The surface this binder covers is a patch of exposed aromatic and aliphatic side chains, formed where a strand runs beside helices and bordered by charged residues. It belongs to a RelE/ParE family toxin of a type II toxin-antitoxin system from the Bacteroidota/Chlorobiota group. However plausible they seem, the structures and binding effects described here are computed predictions, not measurements.

Target sequence: MKNQFKRNVFFYREYFMEFFEPLPDHVKEKITWTLNLIVELERIPTNYFKYITSSSGLYEIRIEYSSNIYRVFSFFDEGNLLVVINGFQKKSNKVPLRKIELAEKLKKNYFDEKENGKHDFIR

Starting design, a 93-residue minibinder: MKSKKEEKELYKLYQYIVKDLNDKQKVIVKKVLVLLEGPLKIAIMSIQSVPPEKKDEAFKLFEEAVEKLKKAKNKKERIEVFKEFQEKIRKLL

The binder's third helix lays Pro39, Ile42 and Met45 on the patch, which includes the target's Val9, Phe11, Phe16, Met17, Phe20 and Leu35. Its fifth helix runs from the target's Glu21 to Phe10, and its first reaches the target's Phe5, Trp33 and Glu40. Each variant is made from the best design so far, the incumbent.

Introduced into the binder, S49L gives a predicted affinity that is severely compromised. Ser49, on the third helix, hydrogen-bonds to the backbone of the target's Val9. Leucine has no hydroxyl to offer the strand and instead rests against the target's Asn8. The pose shifts and first-helix contacts rearrange, which suggests that this site suits a small hydrogen-bond donor.

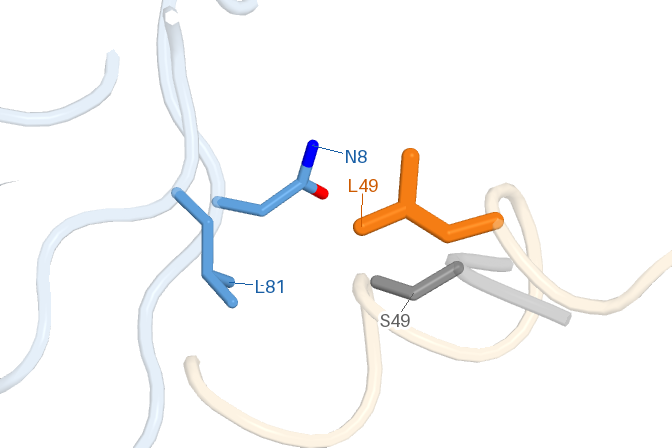
S49L near the target's Asn8 and Leu81, with the old binder laid onto the new pose, the old side chain gray, the new one orange and target residues blue. These views use one predicted model apiece and draw its polar contacts as dashes; the text counts only contacts that most of the models share.

For binding to the target, K75L is predicted to be highly detrimental. Lys75, on the fifth helix, lies against the target's Glu21, which leucine only grazes. Removing a positive charge beside an acidic part of the target may account for the cost.

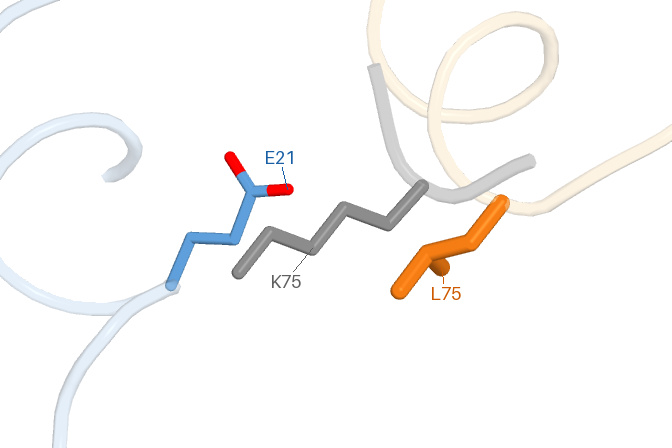
K75L near the target's Glu21, with the old binder laid onto the new pose.

Were the binder to take on S46L/K75N, the expected result would be a large loss of binding. On the third helix, Ser46 skims the target's strand, whereas leucine presses on Phe11 there. Asn75 loses touch with the target's Glu21, and the pose shifts. Added bulk and lost charge could both contribute.

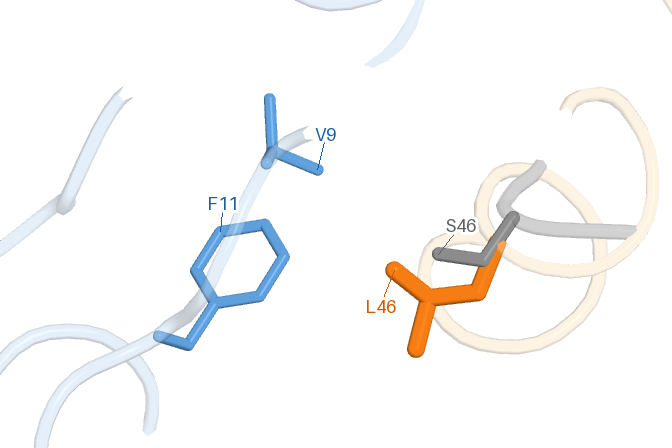
S46L near the target's Val9 and Phe11, with the old binder superposed on the new pose.

For L36G, the computed verdict is a gain, and this variant becomes the incumbent. Neither leucine nor glycine at this loop position keeps contact with the target. Elsewhere, the binder's Glu87 gains a salt bridge to the target's Arg13, while Lys75 and Ile79 come away from the target's Glu21. Glycine's backbone freedom may let the helices settle differently.

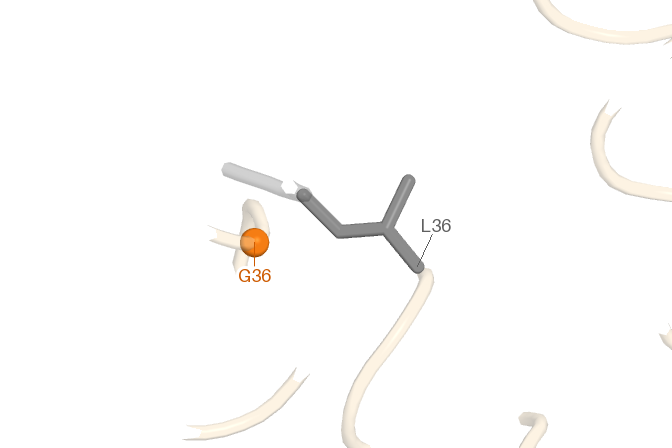
L36G, with no target residue close enough to be drawn.

The outcome of R90Q for modelled engagement of the target is essentially no change, so the incumbent stays. Arg90, on the fifth helix, touches the target's Phe10 and Tyr110, hydrogen-bonds to the latter's backbone and pairs with Glu113. Glutamine keeps only the Phe10 contact. Either those polar links are worth little, or new packing of the binder's Ile79 on the target's Met17 and Glu21 compensates.

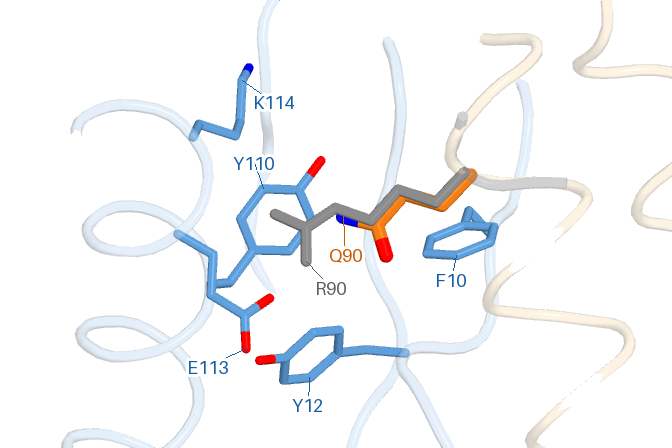
R90Q with the target's Phe10, Tyr110 and Glu113.

Relative to the incumbent, K75A/F82Q makes the predicted interaction weaker. Phe82, on the fifth helix, lies against the target's Phe11 and Met17, and glutamine retains only Met17. Alanine gives up the contact that Lys75 now makes with the target's Pro22. A polar amide is probably a poor substitute for a ring on this nonpolar patch, though the two changes cannot be separated.

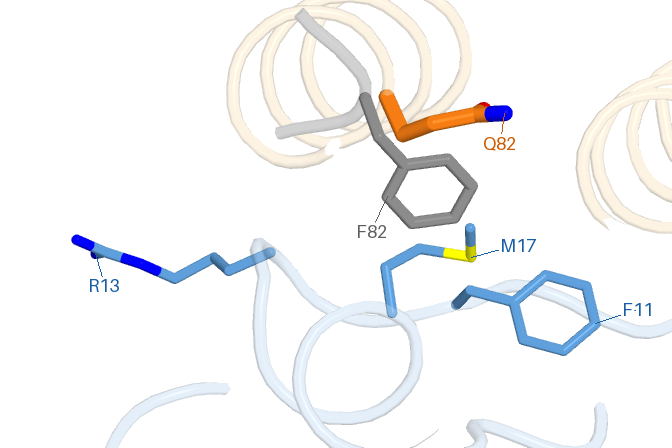
F82Q with the target's Phe11, Arg13 and Met17.

Introduced together, K75Y/R78Q give a greatly reduced computed affinity. The fifth helix loses the salt bridge from Arg78 to the target's Glu21, and the binder adopts a different pose, with Tyr75 against the target's Phe10 and Tyr12 and both new residues on its C-terminal stretch. The two positive charges may help set the original orientation.

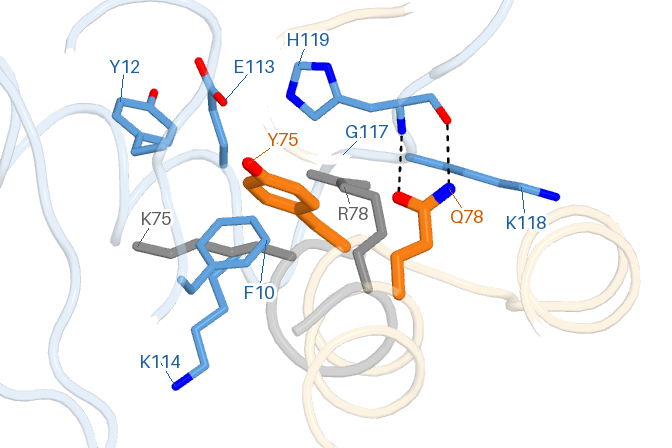
K75Y/R78Q near the target's Phe10, Tyr12, Lys118 and His119, with the old binder laid onto the new pose.

For predicted binding, Y16F/S49D is strongly detrimental. Tyr16, on the first helix, contacts the target's Phe5 and Val39; in a shifted pose, phenylalanine meets Gln4 and Phe5. Asp49 hydrogen-bonds to the target's Asn8 but loses serine's link to the Val9 backbone. The parallel with S49L points to position 49, without clearing the other change.

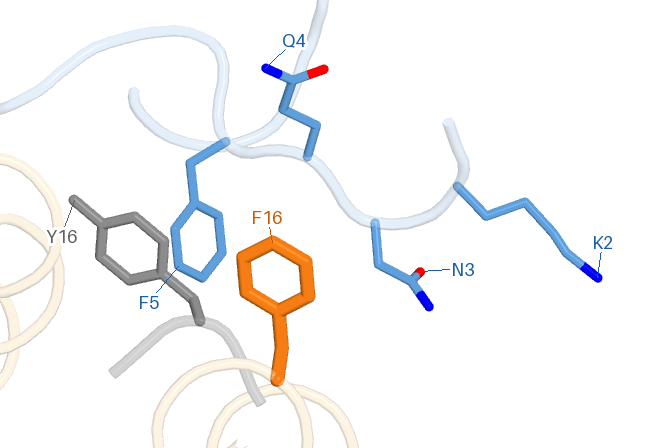
Y16F near the target's Gln4 and Phe5, with the old binder superposed on the new pose.

Were the binder to adopt P39A/I42F, the modelled result would be a loss of binding. On the third helix, alanine largely gives up proline's contacts with the target's Met17 and Phe20. Ile42 nestles among the target's Phe11, Phe16, Met17 and Phe20, while phenylalanine leaves Met17 and reaches Thr32 and Leu35. The longer reach does not appear to bring a better fit.

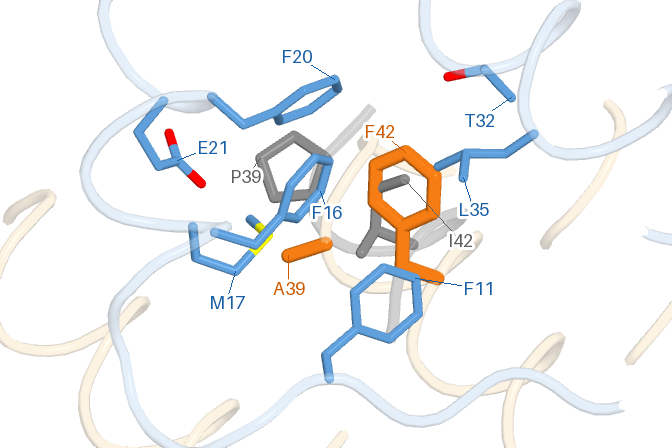
P39A/I42F with the target's Phe11, Phe16, Met17, Phe20, Thr32 and Leu35.

For S46N/Q86D, the computed verdict is a heavy loss. Asn46 engages the strand that serine only brushes, touching the target's Asn8 and bonding to the Val9 backbone. On the fifth helix, Asp86 keeps glutamine's contact with the target's Phe10 but trades packing on Phe11 for a backbone hydrogen bond. The pose shifts and the binder's Ile42 leaves the target's Phe16 and Met17, so the new bonds may come at the expense of nonpolar packing.

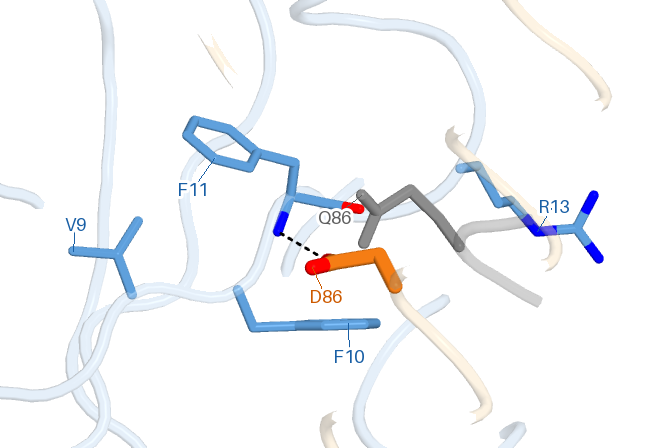
Q86D with the target's Val9, Phe10, Phe11 and Arg13.

The outcome of Y16K/R90Y for predicted engagement is a large loss. Lys16 stays on the target's Phe5 but exchanges Val39 for Glu40. Tyr90 contacts the target's Phe10, Tyr110 and Phe121 without the salt bridge to Glu113, and the binder's Ile89 comes off Phe10. Since R90Q loses that bridge at no evident cost, the ring's bulk or the new lysine is a likelier cause.

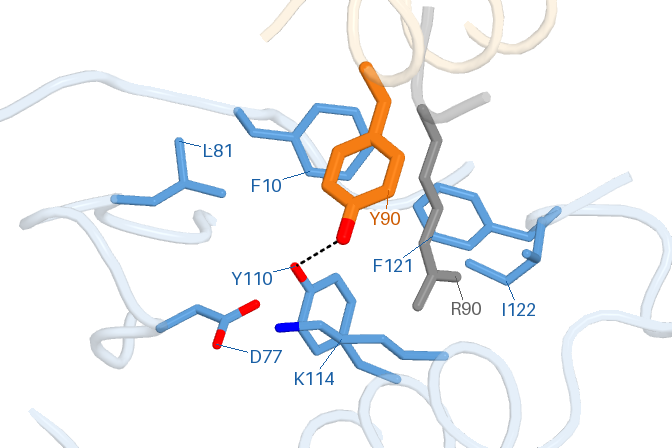
R90Y with the target's Phe10, Tyr110 and Phe121.

Relative to the incumbent, Y16G/K19A makes the modelled interaction neither clearly stronger nor weaker, and is not kept. Glycine surrenders nearly all of tyrosine's packing on the target's Phe5 and Val39, while loop position 19 has no lasting contact as lysine or alanine. The binder's Gln48 now touches Phe5, perhaps making up for the missing ring.

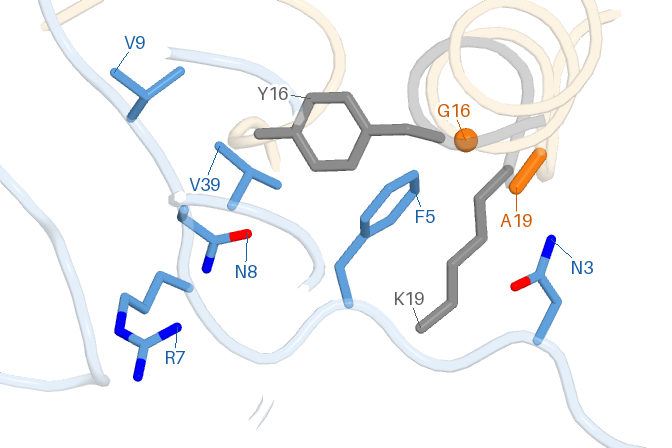
Y16G/K19A with the target's Phe5, Asn8, Val9 and Val39.

Introduced into the binder, P39A/Q48P gives an improved predicted affinity, and both third-helix changes are carried forward. Ala39 keeps proline's contact with the target's Met17 but not Phe20, and position 48 hardly reaches the target's Asn8 before or after. The binder's Lys75 moves from the target's Pro22 back to Glu21. These contacts do not explain the gain; removing one proline and adding another may reshape the helix.

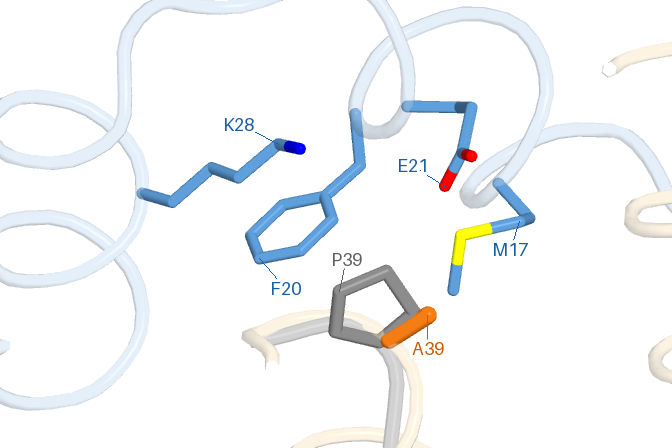
P39A with the target's Met17, Phe20, Glu21 and Lys28.

For binding to the target, I42F/K83L is computed to be very detrimental. In the incumbent, Ile42 occupies the target's aromatic cluster, and Lys83, on the fifth helix, lies against the target's Glu14 and the like-charged Arg13. The variant cannot be placed reliably on the target, so there are no new contacts to interpret.

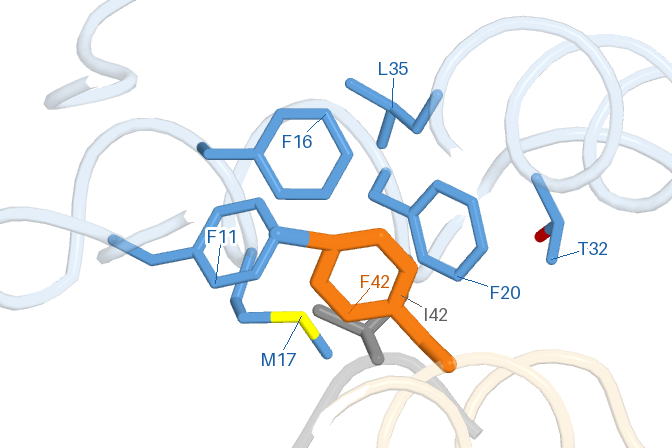
I42F with the target's Phe11, Phe16, Met17 and Phe20.

Were the binder to take on K31E/I42F, the expected result would be a steep loss of binding. Position 31, on the second helix, makes no stable target contact with either charge. Phe42 keeps all of isoleucine's partners and adds the target's Thr32 and Leu35, while the binder's Glu9 loses a hydrogen bond to the target's Trp33. Every variant bearing Phe42 fares worse, which suggests that the rigid ring fits poorly, although each carries a second change.

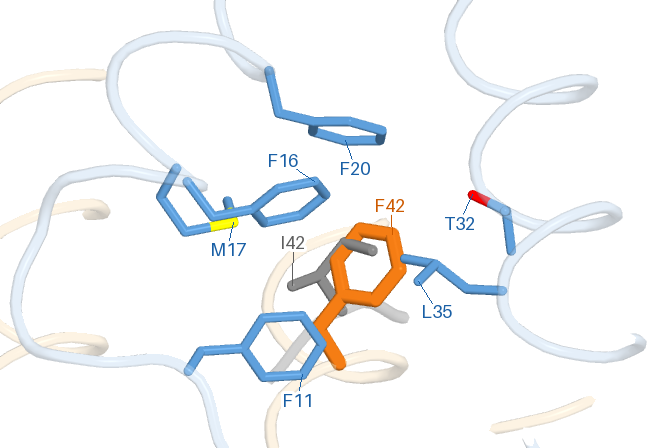
I42F among the target's Phe11, Phe16, Met17, Phe20, Thr32 and Leu35.

For I42M, the computed verdict is neutral, and isoleucine stays. Methionine also keeps the original partners and extends to the target's Thr32 and Leu35. Reaching those residues therefore seems neither harmful nor helpful in itself, and a flexible chain may adapt where a ring cannot.

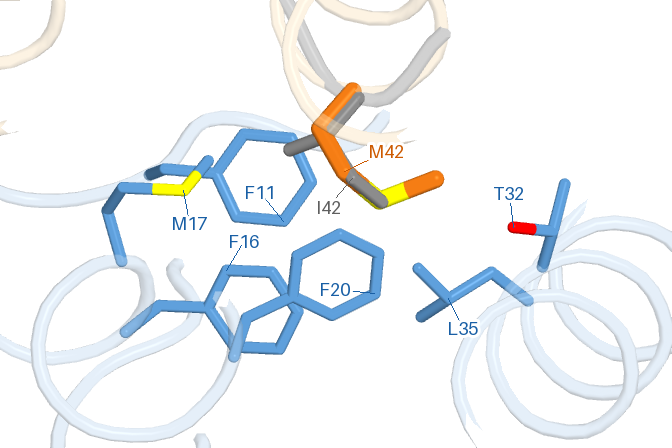
I42M among the target's Phe11, Phe16, Met17, Phe20, Thr32 and Leu35.

The outcome of E37D/I44A for predicted engagement is an improvement, and both changes are kept. Neither loop position 37 nor third-helix position 44 holds a target contact before or after. Elsewhere, the binder's Gln15 gains a hydrogen bond to the target's Gln4 as Tyr16 loses one to the target's Asn8, and Lys75 and Arg78 add packing on the target's Pro22 and Glu21, respectively. The benefit is presumably indirect and cannot be assigned to either change.

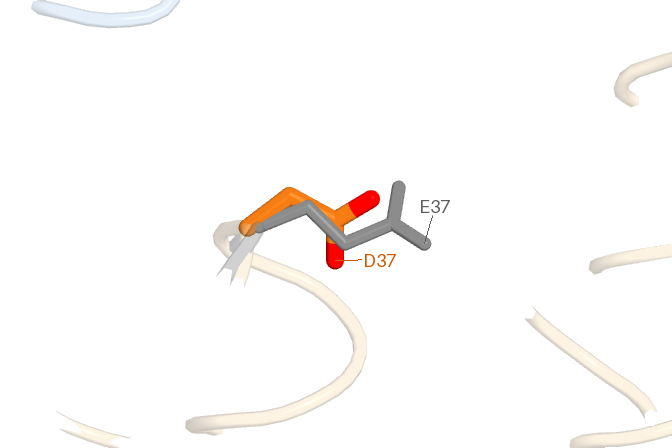
E37D, with no target residue near enough to be shown.

This last variant is the best overall. It carries L36G/E37D/P39A/I44A/Q48P and is predicted to bind far better than the starting design, through a confidently modelled interface.

Final sequence: MKSKKEEKELYKLYQYIVKDLNDKQKVIVKKVLVLGDGALKIAAMSIPSVPPEKKDEAFKLFEEAVEKLKKAKNKKERIEVFKEFQEKIRKLL

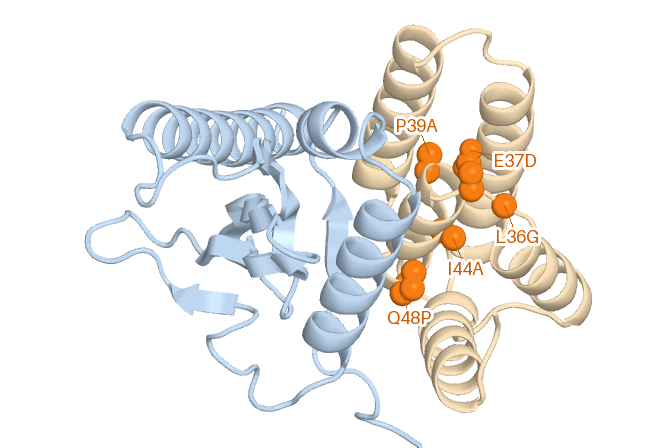
The final complex, with the target pale blue, the binder pale orange and side chains that differ from the start as orange spheres.

The predictions favor a binder that covers the target's nonpolar patch with well-fitted side chains: isoleucine or methionine at position 42 among the target's Phe11, Phe16, Met17 and Phe20, and probably an aromatic ring at 82. The binder's Met45, Ile89 and Leu93 complete this cover, though none is varied. Around it, the models prefer serine at 49 to bond with the target's Val9 backbone and lysine at 75 near the target's Glu21. Paired changes also suggest keeping arginine at 78, a small residue at 46 and glutamine at 86. The binder's Tyr16 and Arg90 look less essential, although not every replacement is necessarily tolerated.

The predictions disfavor bulk or negative charge against the target's strand, a ring at binder position 42, and loss of positive charge opposite the target's Glu21. They favor leaving the main contact residues in place and adjusting the third helix and the loop before it, mostly with smaller side chains at positions that touch the target lightly or not at all.